# Fitting a helical minibinder to the RelE toxin

A tyrosine, with its broad ring and hydrogen-bonding hydroxyl, stands out on one helical face of our target, the bacterial addiction module toxin RelE. The binder is a 63-residue miniprotein with two helices. Every structure and binding effect here is computed, and none is measured.

Target sequence: MSLKLFRTKIFLKEYQKLSMNDQHYAKYVAYVTALLTNQPLPPEALDHPLKGNFQNYKEFHISGDLLVIYTIEENYLKLIRIGTHAQLFE

Starting binder: MEEFDEEGEEEFMEDAMRHLWEMLRRRRRRRRSRRRRRRLSVAIRALLMVAAQFLRAILGRRE

A model of the two together, with the target as the first chain:
Amino acid sequence: MSLKLFRTKIFLKEYQKLSMNDQHYAKYVAYVTALLTNQPLPPEALDHPLKGNFQNYKEFHISGDLLVIYTIEENYLKLIRIGTHAQLFE
Amino acid sequence: MEEFDEEGEEEFMEDAMRHLWEMLRRRRRRRRSRRRRRRLSVAIRALLMVAAQFLRAILGRRE
Repeated sequence: MSLKLFRTKIFLKEYQKLSMNDQHYAKYVAYVTALLTNQPLPPEALDHPLKGNFQNYKEFHISGDLLVIYTIEENYLKLIRIGTHAQLFE
Repeated sequence: MEEFDEEGEEEFMEDAMRHLWEMLRRRRRRRRSRRRRRRLSVAIRALLMVAAQFLRAILGRRE
């Protein structure tokens, strides 16, 4: 029913470098919790699949520039990367 | 070598509950504005979602 949570070592390293404000943190928590409980993300999260060589990876946005890359496999929500679009794709 | 560090959902939920609770406590002691009430509402919803998941995790630990 609920997924188990796995956060990669890279995710944790990137997370420690971020300076989220209160609103970003609340959204991060709310969106991860929604995914863990199989609930849809709201439209403003812009949840969508990644293209190309990132098969089965999706992303959601905490803000216009801050996003999380994740996948769901078996019974796990796996948080892969977190950061700005520039940090993750450039 | 630190190639892998798995954190369970319980640690995520406990940290989230502590952090959001502290956030709500700070904001309740200040003059309130419309913007702060919206931020407070988001935090309250997130806290309630985490509390529900935490309760399910405790009740379902023996699965």

Each mutant is built on the current lead, the best design so far, and compared with it. Replacements are always in the binder.

## 1. E9→L

E9 sits in helix 1, and its contacts are unknown because the starting design has no reliable docking position. Bottom line on E9→L: predicted binding is about the same. The placement stays uncertain, and the start remains the current lead.

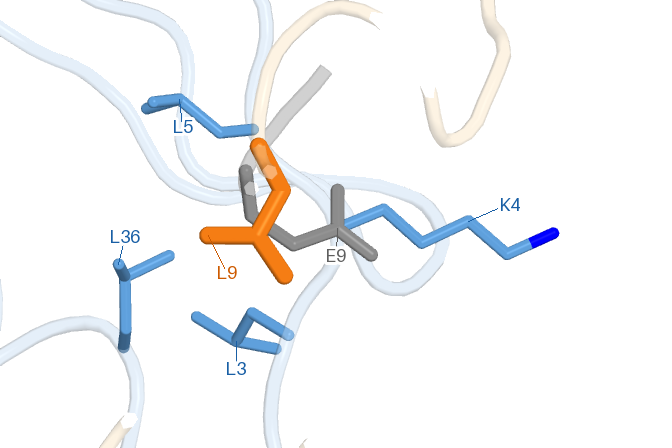
E9→L near target L3, K4, L5 and L36, with the old side chain gray, the new one orange and target residues blue. Here and below, any dashes link polar atoms that lie close in one sampled model; a bond that most other predictions lack is treated as absent in the text.

## 2. V50→L

V50, in helix 2, likewise has no assignable partner. If I had to sum up the prediction for V50→L in a word, it'd be neutral. The leucine rests against target T33 without evident benefit and is not kept.

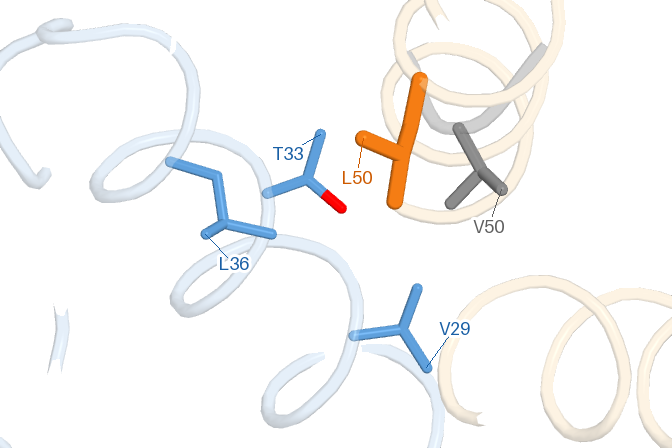
V50→L beside target V29, T33 and L36.

## 3. E2→D

E2 lies in the N-terminal loop, with no known contacts. From what the model says, E2→D likely has no effect on binding. The shorter acid leaves the docking unresolved and is dropped.

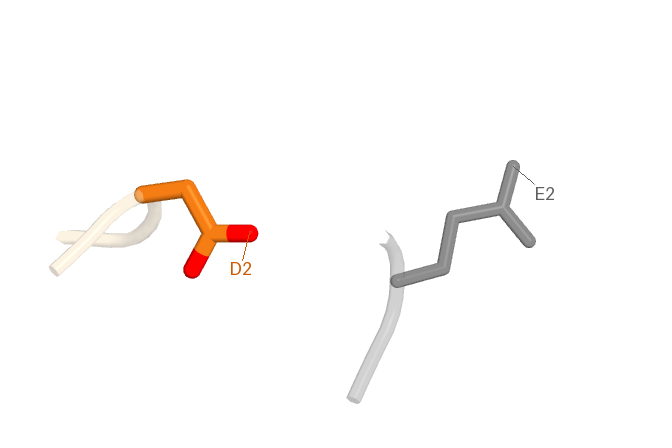
E2→D, with the old binder overlaid on the new pose and no target residue nearby.

## 4. F54→L

The change is F54→L, in helix 2 of the still unplaced binder. Its predicted effect on the hold on RelE: tighter. L54 packs against target T33, where leucine may fit more easily than a bulky ring. This mutant becomes the current lead.

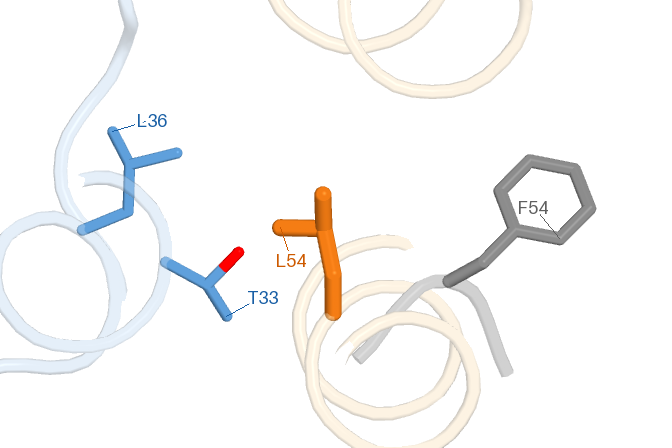
F54→L near target T33 and L36, with the old binder overlaid on the new pose.

## 5. V50→S

In the current lead, V50 lies against target V29, A30 and T33. If V50→S goes ahead, that lead is expected to be outperformed by a wide margin. Serine touches only target V29, and binder L54 loses target T33, so added contacts cannot explain the gain. My guess is that a smaller residue lets the helix seat better. S50 is carried forward.

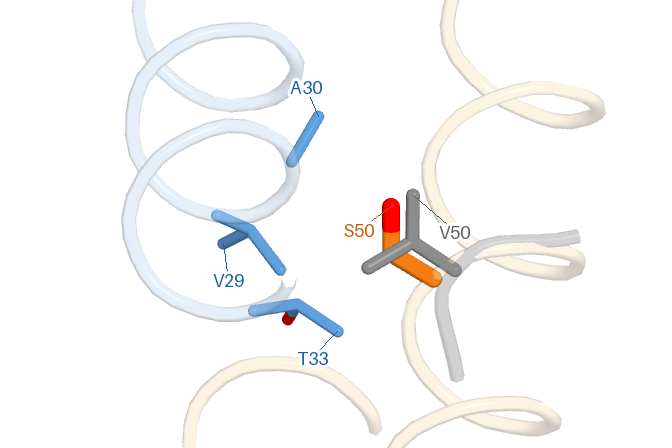
V50→S facing target V29, A30 and T33.

## 6. D15→M

D15, in helix 1, hydrogen-bonds through its backbone to target Y25. Bottom line on D15→M: modelled binding is essentially unaffected. The bond survives, plausibly because it needs no particular side chain. New contacts from binder G8 and E11 to target R7, and from binder E9 to target K4, bring no net gain. D15 stays.

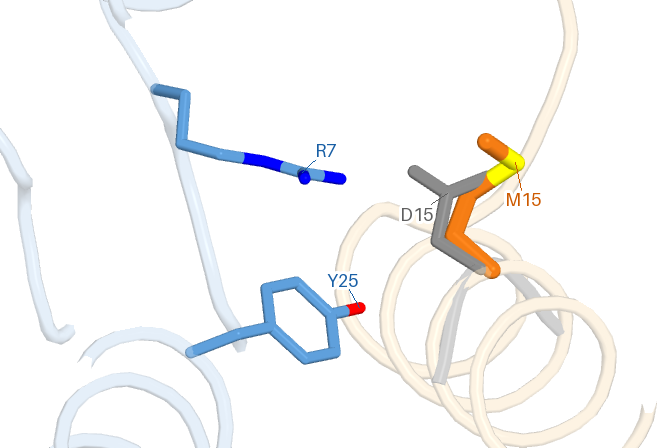
D15→M near target R7 and Y25.

## 7. E3→R and S50→A

Loop residue E3 has no lasting partner, while S50 touches target V29. In a word, the prediction for this pair is neutral. R3 finds no stable contact, and A50 reaches target V29, A30 and T33. This suggests that smallness matters more than serine's hydroxyl, though alanine is not tested alone. Neither replacement is kept.

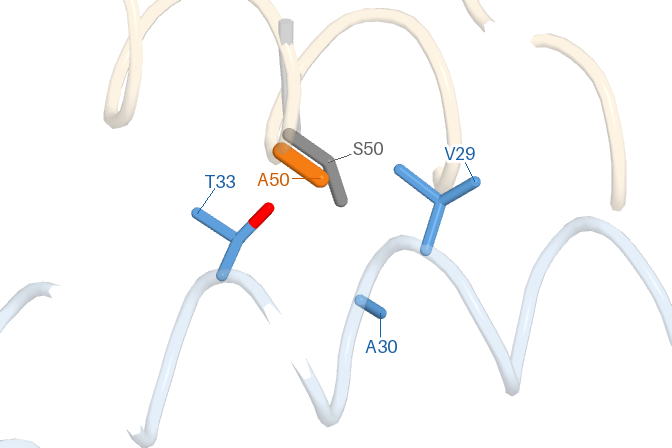
S50→A beside target V29, A30 and T33.

## 8. S50→M

Here the serine against target V29 becomes methionine. From what the model says, S50→M likely diminishes binding sharply. M50 contacts target A30 and T33, but binder Q53 loses target T33 and T37, and binder R39 loses its backbone bond to target Q23. The long side chain probably props helix 2 away, so S50 stays.

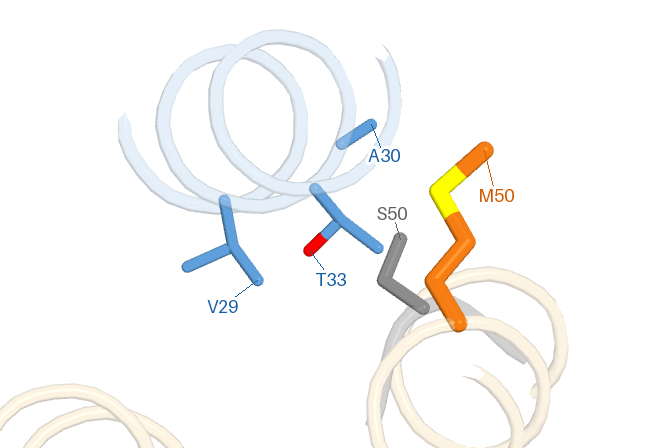
S50→M beside target V29, A30 and T33.

## 9. H19→R and R61→Q

H19, in helix 1, packs against target Y25. R61, at the end of helix 2, hydrogen-bonds to target S2 and the backbone of target L3. Predicted effect of changing both: a far looser hold.

R19 keeps target Y25 and bonds to target Y15, but Q61 only grazes target M1 and S2. The binder shifts, gaining some packing while losing backbone bonds to target Y25 and Q23. Either replacement could be responsible, and both are discarded.

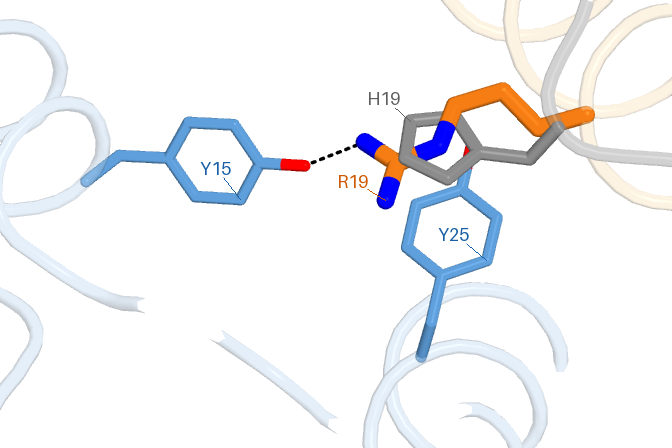
H19→R near target Y15 and Y25.

## 10. E9→A

E9 now hydrogen-bonds to the backbone of target L5, in a strand. If E9→A goes ahead, the current lead is predicted to remain much the better binder. Alanine cannot make that bond and merely brushes target L3, L5 and L36, and the binder shifts. The carboxylate seems to anchor helix 1. E9→L presumably costs nothing in the starting design because there is no settled pose to lose.

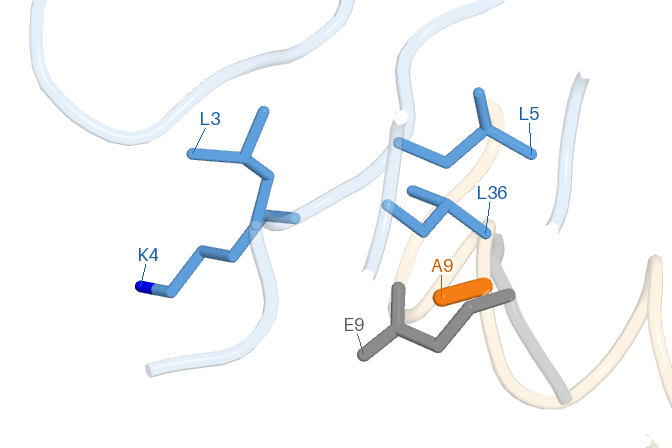
E9→A near target L3, K4, L5 and L36.

## 11. F4→E and Q53→M

Loop residue F4 skims target F6, while Q53, in helix 2, packs against target T33 and hydrogen-bonds to target T37. Bottom line on the pair: little change in computed binding. E4 has no steady partner, and M53 keeps the packing without the bond. That bond may be dispensable, or offset by a new salt bridge from binder E6 to target K4. The current lead stands.

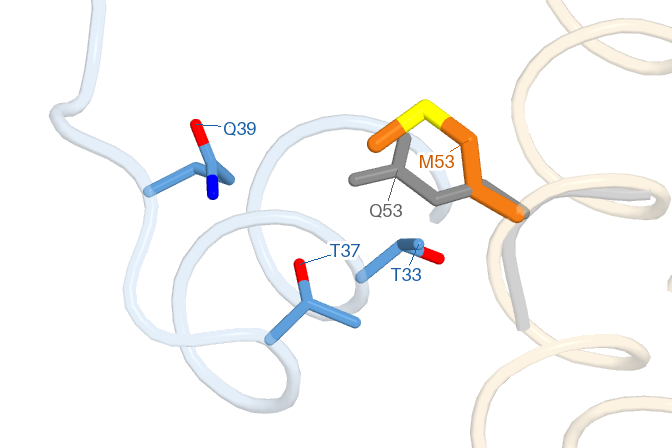
Q53→M beside target T33, T37 and Q39.

## 12. L40→M and R61→M

Both sit in helix 2, with L40 against target D22 and R61 bonded to target S2 and L3. If I had to sum up this prediction, it'd be much worse. Both methionines make only glancing contact, and neither is kept. A second large drop involving R61 suggests that its hydrogen-bond donors matter, though the lost L40 packing could contribute.

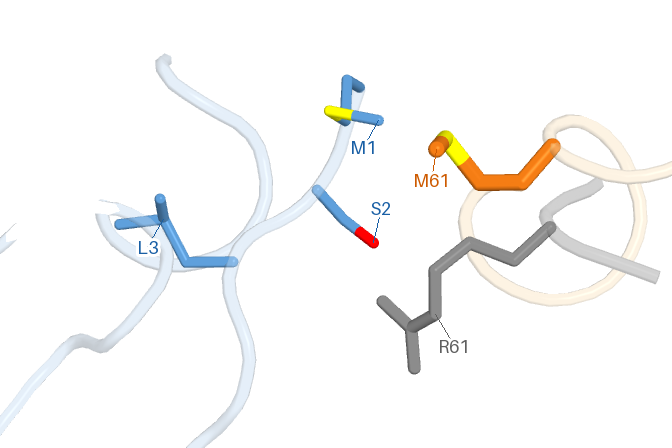
R61→M near target M1, S2 and L3.

## 13. E22→D and A57→I

Binder E22, in helix 1, has no persistent contact, and A57, in helix 2, hardly reaches target S2 and T37. From what the model says, the pair likely enhances binding.

I57 packs against both of those residues, while binder D22 stays unengaged. Binder E9 gains packing with target K4 and L5, and binder L54 regains target T33, although binder Q53 loses its bond to target T37. Isoleucine filling a gap is plausible, but its effect is not isolated. Both replacements join the current lead.

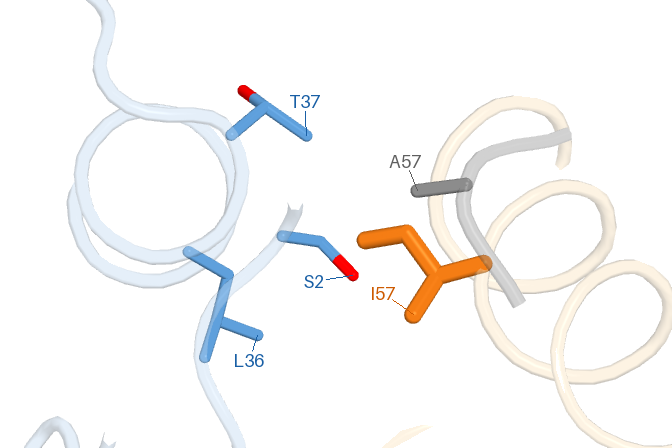
A57→I near target S2, L36 and T37.

## 14. H19→R

The change is H19→R alone, replacing the ring that lies against target Y25. The modelled hold is neither tighter nor looser. R19 keeps that packing, bonds to the backbone of target M20 and forms a salt bridge with target D22. Binder D15 loses its side-chain bonds to target Y15 and Y25, perhaps cancelling the gains. H19 stays, and suspicion for mutant 9 moves toward R61→Q, although the backgrounds differ.

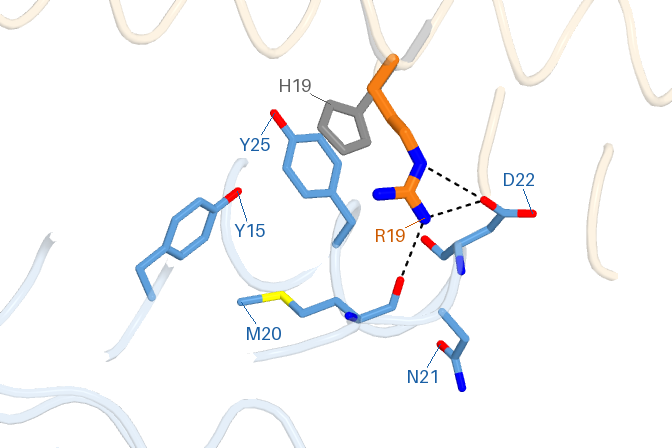
H19→R among target Y15, M20, N21, D22 and Y25.

## 15. D5→A and D15→E

Loop residue D5 has no regular partner. D15 bonds to target Y15 and Y25 through its side chain, and to the latter through its backbone too. If both replacements go ahead, the current lead is expected to be roughly matched. A5 grazes target Y76, while E15 keeps the backbone bond and trades the others for a salt bridge with target R7. It looks like an even exchange, and neither is adopted.

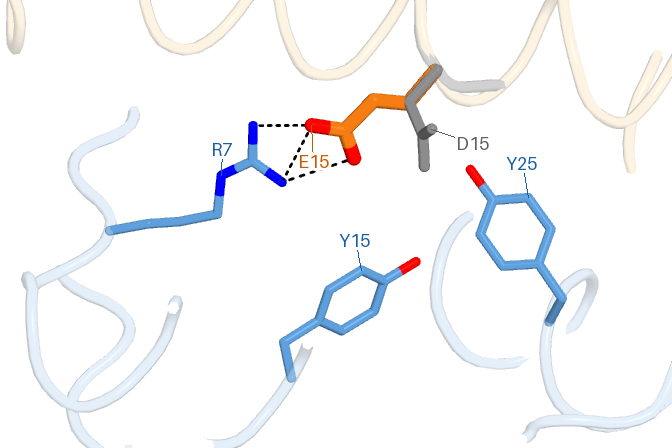
D15→E near target R7, Y15 and Y25.

## 16. H19→L

The histidine against target Y25 now becomes leucine. In brief, predicted binding is far worse. L19 still touches the tyrosine, but binder D15 loses its bonds to target Y15 and Y25, including the backbone one, while gaining a salt bridge with target R7. Histidine and arginine both preserve that backbone bond, so a polar neighbour may help hold the geometry. H19 stays.

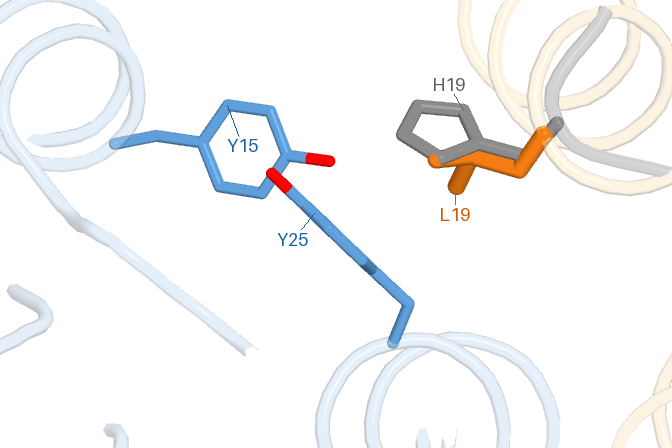
H19→L beside target Y15 and Y25.

## 17. E2→D

With the binder now docked, loop residue E2 has no consistent target contact. From what the model says, E2→D likely leaves binding as it is. D2 also stays free, probably too distant to matter, and is not kept.

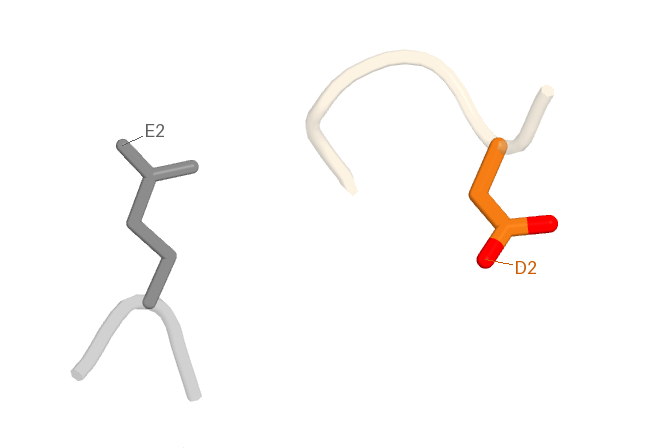
E2→D, with the old binder superposed on the new pose and no target residue within range.

## What the predictions favor against RelE

The best design overall is mutant 13, which carries E22→D, V50→S, F54→L and A57→I. It has a confidently modelled interface and is predicted to bind far better than the start.

Final sequence: MEEFDEEGEEEFMEDAMRHLWDMLRRRRRRRRSRRRRRRLSVAIRALLMSAAQLLRIILGRRE

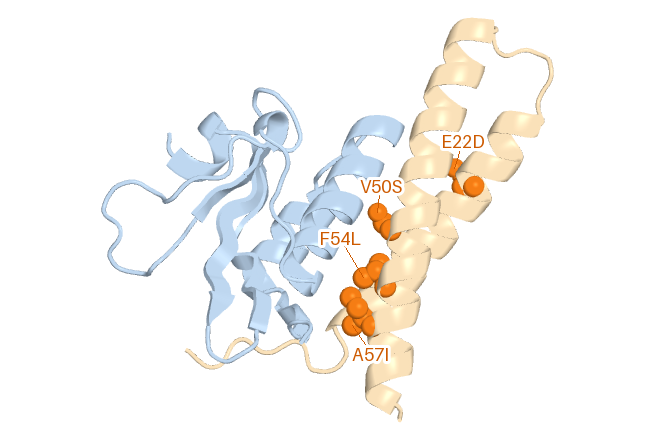
The final complex, with RelE pale blue, the binder pale orange and side chains that differ from the start as orange spheres.

On binder helix 1, the predictions favor a glutamate at position 9 to bond with the backbone of target L5. Aromatic F12, never varied, covers target L5, R7, Y28, V29 and V32. Target Y25 is held by the backbones of binder positions 15 and 16 and by histidine at 19, where arginine also serves.

On binder helix 2, they favor a small residue at 50 opposite target V29, and leucine over phenylalanine at 54. Isoleucine at 57 and arginine at 61, both reaching the target's N-terminus, also look useful, though that evidence comes from paired replacements.

The replacements tried in the binder's N-terminal loop appear to matter little. For predicted binding, avoid methionine at 50, alanine at 9 and leucine at 19, and be wary of giving up R61.